The target was sporulation protein YqfC from Eubacteriales: MQEHAREAVVSALKLPKDVMMGEVLLSFIGRQAVLIENYRSIVLYTDTLVKLQARNCRVLIHGARLTIEYYTSDEMRIAGFIQSVEFESS

The starting design was an 80-residue minibinder: NNGGLPDPDRMSPQFAEYVVEELEDMAEAKAEGKDPRKDPKHRDNADAMMQIGKLLEKSTNPEIKAKRDRLQSLIAELEQ

In silico complex, binder last:
Amino acid sequence: MQEHAREAVVSALKLPKDVMMGEVLLSFIGRQAVLIENYRSIVLYTDTLVKLQARNCRVLIHGARLTIEYYTSDEMRIAGFIQSVEFESS
Amino acid sequence: NNGGLPDPDRMSPQFAEYVVEELEDMAEAKAEGKDPRKDPKHRDNADAMMQIGKLLEKSTNPEIKAKRDRLQSLIAELEQ
Repeated sequence: MQEHAREAVVSALKLPKDVMMGEVLLSFIGRQAVLIENYRSIVLYTDTLVKLQARNCRVLIHGARLTIEYYTSDEMRIAGFIQSVEFESS
Repeated sequence: NNGGLPDPDRMSPQFAEYVVEELEDMAEAKAEGKDPRKDPKHRDNADAMMQIGKLLEKSTNPEIKAKRDRLQSLIAELEQ
């Protein structure tokens, strides 16, 4: 049986691993939109390319009339005509 | 459309607020003596935030226009 205090200590000791477990997640609504979770930052934003920095890679979303419709601290939605997605090592 | 630049009138007020907040964080780091273009926290997005901030100054959306003075001040601070 684990106690709350022990679990809190283990969580604090694993803090770097918890950060490393946040993989970037992409959820598509066809080609109309993509919801992106666990990104770190916006590297480039044009109407044909959104490039995002994630923990272990960069995500490139290619398309036309791309817009970032909303965002929270680690979640955003990109809309427009999505043509392709590629990943770059970083 | 701006020939590859995003249209500021398609940017939401929520996204504009995110850009203002990022520019504020960068300005705070600069006031502490850090260079946002080299600081690990900001270096990946510093150029993008500056470029987008300048585009947002051109928005005709009333909610984003309300942020224009703040955007101009932040950009000027960061360019010094």

The site lay mostly on the target's strands, along Ser41 to Thr46 and Thr67 to Thr72, with Asp47 in an adjoining loop. The binder met this surface with its N-terminal loop and first two helices. All structures and binding outcomes here were computed, and none was measured. Each design was compared with the working design, the best one up to that point.

With binder Gly4 to Asp engineered in, the target was predicted to find it about as tight a partner as before. This loop residue kept its backbone hydrogen bond to target Asp47. The new side chain touched target Thr46 but also brought negative charge near Asp47, so the two effects may have cancelled. Gly4 stayed.

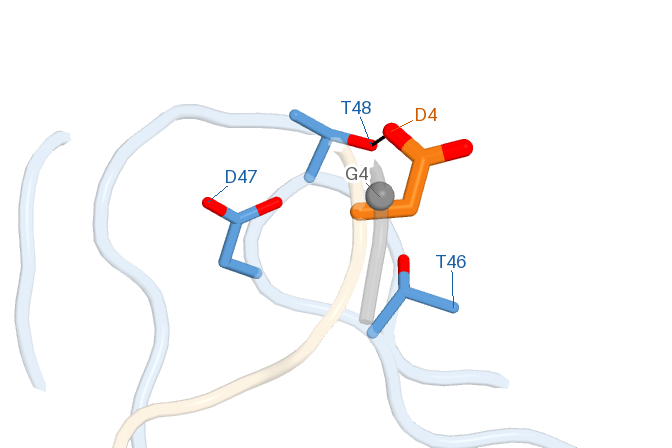
Gly4 to Asp is shown with the old side chain gray, the new one orange, and target Thr46, Asp47 and Thr48 blue. Each close-up shows one of several predicted models, with close polar atoms joined by dashes; the text counts only contacts that most of the models share.

The Pro6 to Arg variant's predicted engagement with the target faded sharply. Proline had rested against target Tyr45 and Thr46, whereas the variant could not be placed reliably. A long, charged side chain probably substituted poorly for a compact ring that also restrained the binder's loop. Pro6 was kept.

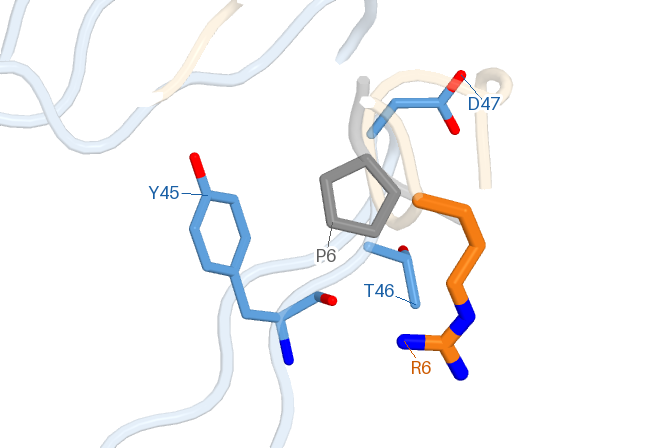
Pro6 to Arg is overlaid on the earlier pose beside target Tyr45, Thr46 and Asp47.

When the binder carried Asn1 to Tyr and Phe15 to His, its computed affinity fell steeply. Asn1 had made no steady contact, but Phe15, on the first helix, had nestled among target Ile42, Tyr45 and Ile68. No dependable binding arrangement emerged, and the pair was dropped. Smaller, more polar histidine may have suited that hydrophobic patch badly, although neither replacement was tested alone.

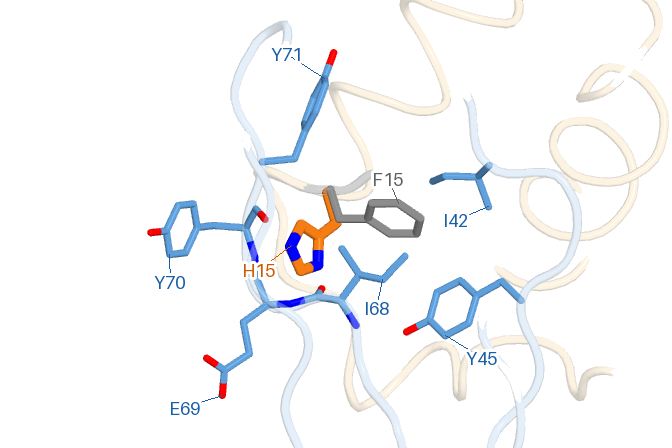
Phe15 to His is overlaid on the earlier pose among target Ile42, Tyr45, Ile68 and Tyr71.

The design combining Gly4 to Arg and Tyr18 to Lys showed better predicted binding. Binder Arg4 kept the backbone pairing with target Asp47 and added further hydrogen bonding to it. On the first helix, Tyr18 had touched target Ile42 and Tyr71, while lysine lay along Tyr71 and Thr72, plausibly using its hydrocarbon stem against the ring. Binder Glu22 now reached target Tyr71 too, and binder Phe15 lost touch with target Ile42. Both replacements entered the working design.

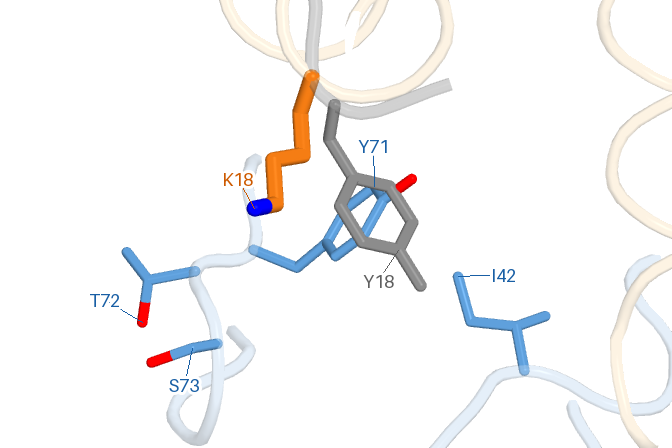
Tyr18 to Lys is shown near target Ile42, Tyr71, Thr72 and Ser73.

Binder Leu5 to Ile gave a large loss in predicted affinity. This loop leucine had no steady partner on the target, yet the variant lacked a convincing bound position. The contacts did not explain the result, though isoleucine's branch near the backbone might have altered the loop's shape. Leu5 remained.

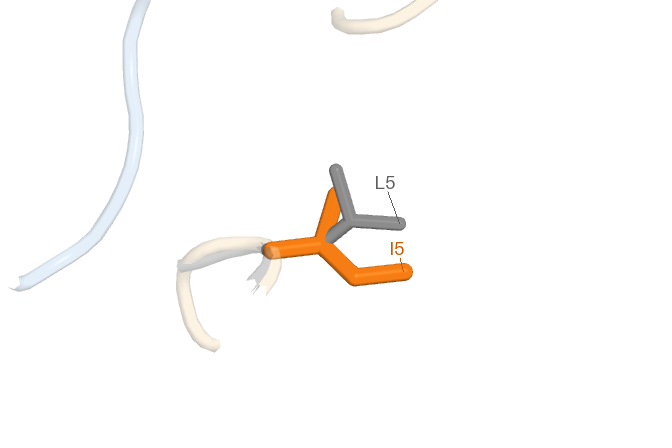
Leu5 to Ile is shown with no target residue near enough to draw.

Once Lys18 to Tyr and Asn45 to Gln were introduced, the binder was modelled as holding the target more loosely. Tyr18 traded target Thr72 for Ile42, and Gln45, on the second helix, kept target Ser41 while adding packing and a backbone hydrogen bond at Ile42. Binder Met11 and Phe15 regained target Tyr45 and Ile42, respectively, but binder Glu22 left target Tyr71. Added contacts thus did not guarantee a better prediction, and the pair was set aside.

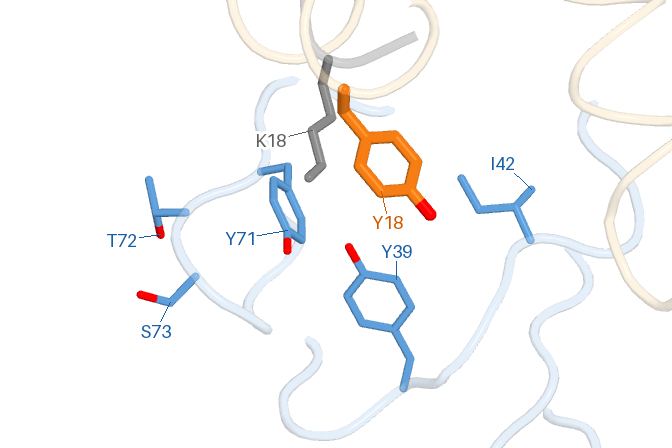
Lys18 to Tyr is shown near target Tyr39, Ile42, Tyr71 and Thr72.

With Pro6 to Tyr and Phe15 to Ser built in, the binder was expected to be a far looser partner. Both original residues had leaned on target Tyr45, with Phe15 also meeting target Ile68 and Tyr71. The variant had no trustworthy placement and was discarded. Extra bulk in the loop, a hollow left by serine, or both could have been responsible.

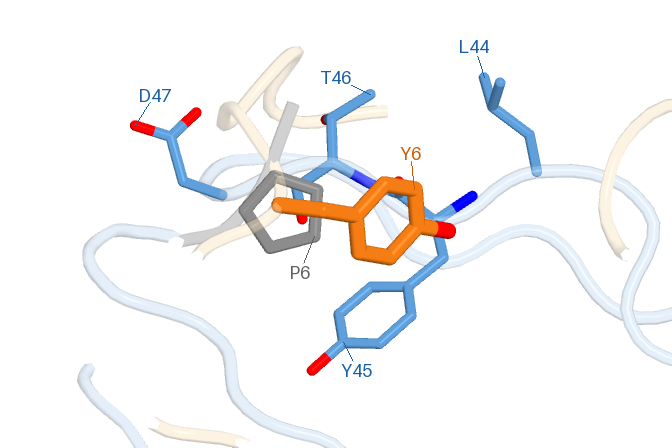
Pro6 to Tyr is overlaid on the earlier pose beside target Leu44, Tyr45, Thr46 and Asp47.

For Pro6 to Phe alone, modelled engagement weakened greatly. Proline's fit against target Tyr45 and Thr46 gave way to an uncertain complex. Since a hydrophobic ring fared as arginine had, the position probably depended on proline's small size or backbone constraint. The working design was unchanged.

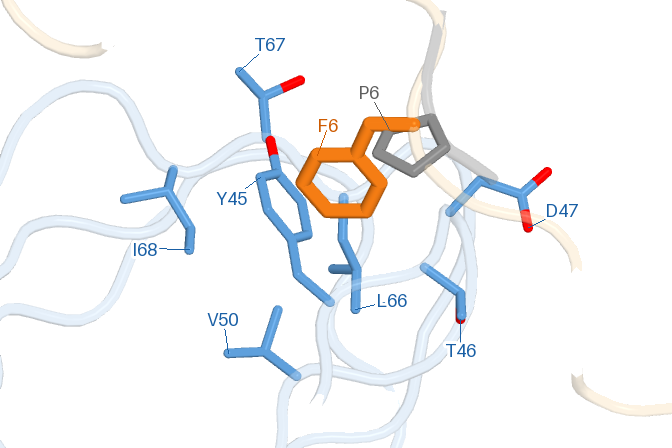
Pro6 to Phe is overlaid on the earlier pose near target Tyr45, Thr46, Val50 and Leu66.

When the binder carried Phe15 to Tyr, its predicted affinity dropped heavily. The replacement added only a hydroxyl to the ring seated among target Tyr45, Ile68 and Tyr71, yet no reliable complex resulted. That pocket may have offered neither room nor a hydrogen-bond partner for it. Phe15 stayed.

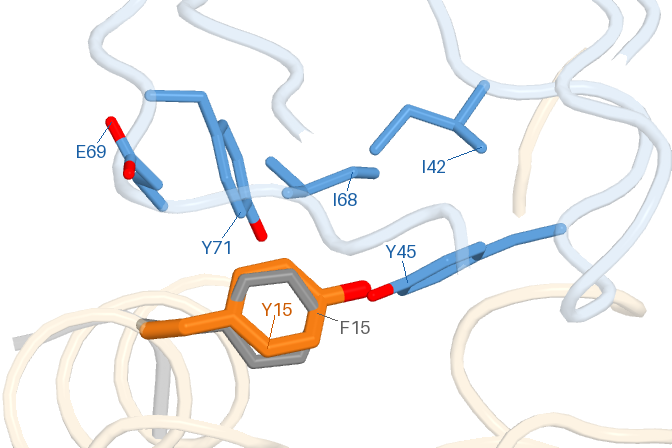
Phe15 to Tyr is shown among target Ile42, Tyr45, Ile68 and Tyr71.

The design with Arg10 to Glu and Phe15 to Leu showed much poorer computed binding. Arg10, in the binder's loop, had sat near target Arg65, so reversing its charge could in principle have eased repulsion. Leucine, however, lacked the broad aromatic face that had met target Tyr45 and Tyr71. The variant could not be positioned with confidence, leaving the cause unresolved, and neither replacement was kept.

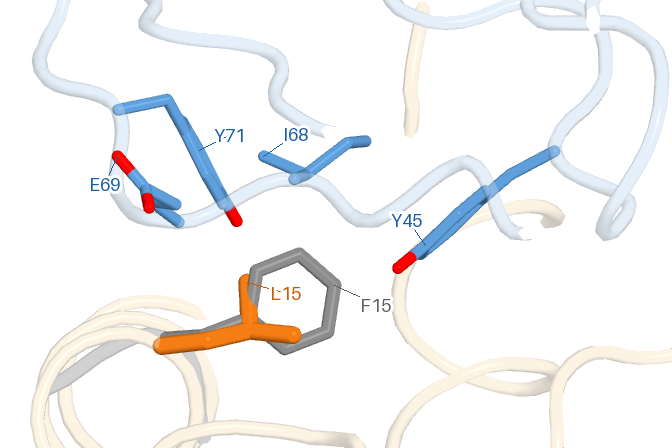
Phe15 to Leu is shown beside target Tyr45, Ile68, Glu69 and Tyr71.

Binder Asn45 to Gln, on its own, brought a predicted affinity gain. Both amides touched target Ser41, and binder Asn2 lost its contact with target Leu49, so the contacts offered no clear reason. Glutamine's longer reach may have helped. This became the working design. It differed from the earlier Gln45 design only at binder position 18, which showed that the predictions preferred lysine to tyrosine there.

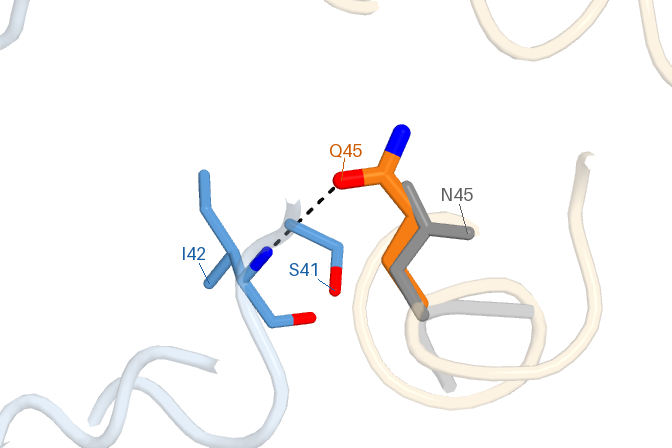
Asn45 to Gln is shown next to target Ser41 and Ile42.

Once Arg10 to Tyr and Ala48 to Phe were made, the binder was predicted to bind far more loosely. Arg10 had lain against target Thr67, and Ala48, on the second helix, against target Val43. The variant found no well-defined seat and was rejected. A bulky ring might have pushed the helix off the strand, but losing arginine could also have mattered.

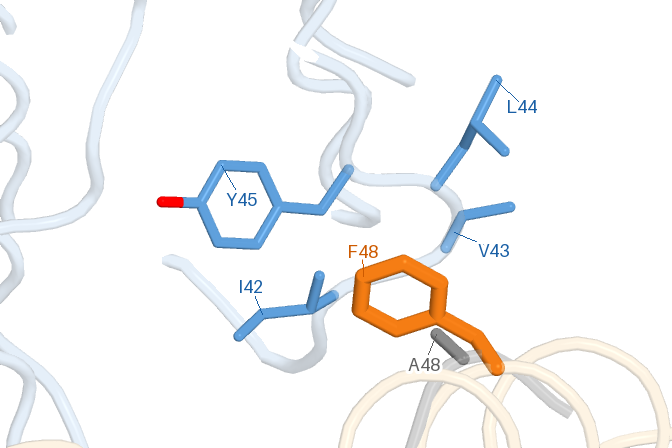
Ala48 to Phe is overlaid on the earlier pose against target Ile42, Val43, Leu44 and Tyr45.

With Glu22 to Leu and Ile52 to Phe engineered in, the target was predicted to find the binder a much looser partner. Glu22 had touched target Tyr71, and Ile52, on the second helix, target Tyr45. The bound arrangement became uncertain, perhaps from losing a polar group near one tyrosine or crowding the other. Both replacements were left behind.

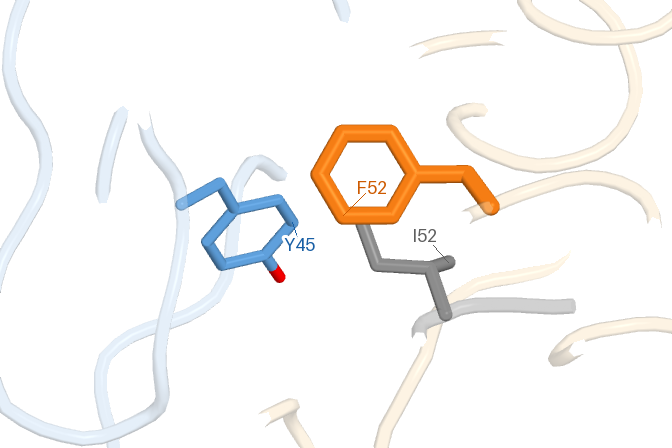
Ile52 to Phe is shown beside target Tyr45.

With Arg4 to His and Glu22 to Asp, the binder's modelled engagement intensified greatly. His4 preserved arginine's backbone hydrogen bonding with target Asp47. Asp22 still lay against target Tyr71 and now hydrogen-bonded to it, suggesting that the shorter side chain positioned its carboxylate better. Neither replacement was isolated, so they shared the credit, and both joined the working design.

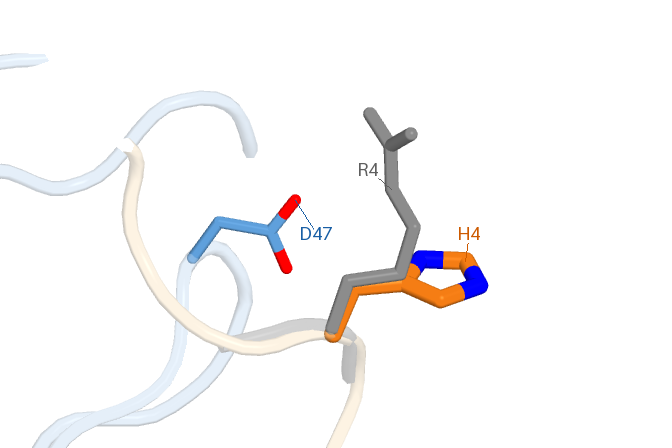
Arg4 to His is shown beside target Asp47.

When the binder carried Gln45 to Lys and Gln51 to Glu, its expected affinity fell. In the working design, Gln45 had touched target Ser41 and Ile42 and hydrogen-bonded to the Ile42 backbone, whereas lysine kept only Ser41. Binder Gln51 had merely grazed target Leu44, and glutamate made no lasting contact. Losing the amide at position 45 seemed the likelier cause, though this was unproven. The pair was not retained.

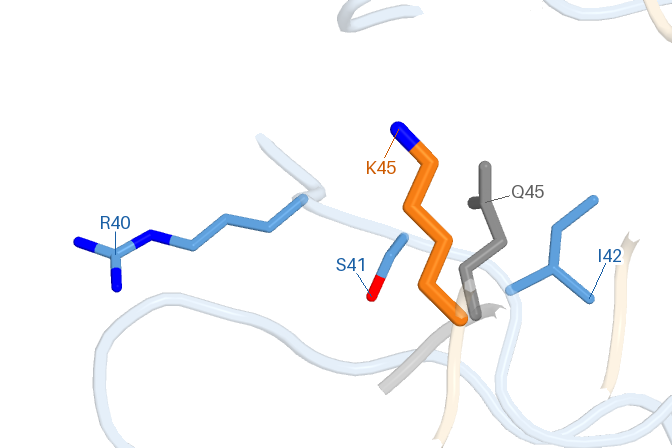
Gln45 to Lys is shown near target Arg40, Ser41 and Ile42.

The Phe15 to Trp variant showed far poorer predicted binding. Tryptophan kept contact with target Tyr45, Ile68 and Tyr71 and also reached Tyr70, but binder Arg10 lost its hydrogen bond to target Thr67. The larger ring may have fitted only by disturbing its surroundings. Phe15 was kept.

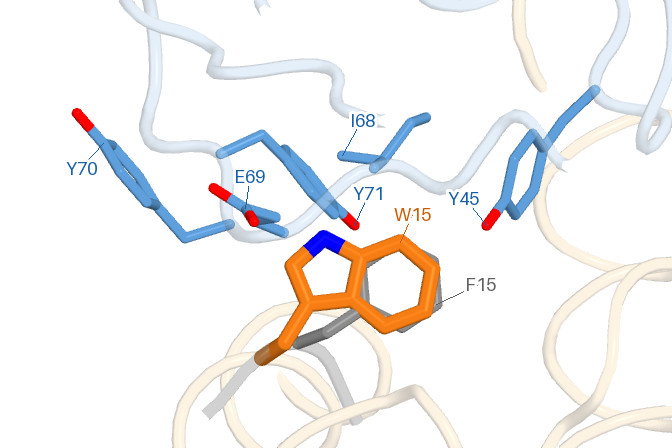
Phe15 to Trp is shown among target Tyr45, Ile68, Tyr70 and Tyr71.

The best design overall carried Gly4 to His, Tyr18 to Lys, Glu22 to Asp and Asn45 to Gln. It had a confidently modelled interface and was predicted to bind far better than the starting design. Its sequence was: NNGHLPDPDRMSPQFAEKVVEDLEDMAEAKAEGKDPRKDPKHRDQADAMMQIGKLLEKSTNPEIKAKRDRLQSLIAELEQ

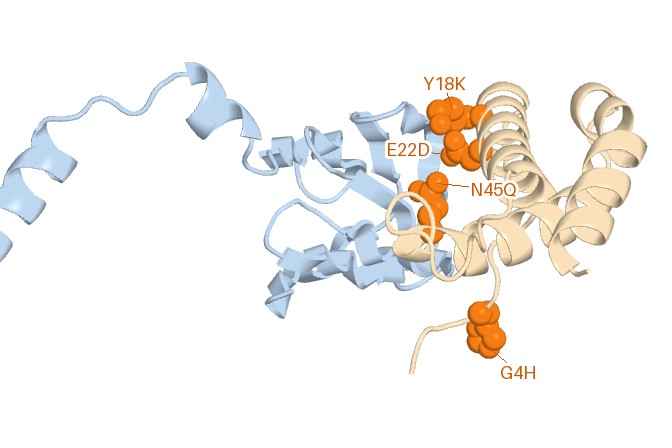
The final complex is shown with the target pale blue, the binder pale orange, and side chains that differ from the start as orange spheres.

Taken together, the predictions favored a hydrophobic centre with binder Phe15 against target Tyr45, Ile68 and Tyr71, and binder Pro6 against target Tyr45 and Thr46. Every design that altered either fared far worse. On the binder's second helix, Ala48 and Met49 covered target Ile42 in the final model, while Ile52 met target Tyr45.

Around that centre, the predictions favored polar side chains of suitable reach: binder Lys18 along target Tyr71 and Thr72, and binder Gln45 beside target Ser41 and Ile42. Binder Asp22, hydrogen-bonded to target Tyr71, was favored together with His4, although the backbone link from position 4 to target Asp47 survived every side chain tried. The binder changes to avoid were a larger or hydroxylated ring at 15, a bulky residue at 6, isoleucine at 5 and tyrosine at 18. Phenylalanine at 48 or 52 and lysine at 45 also looked unfavorable, but that evidence came only from paired replacements.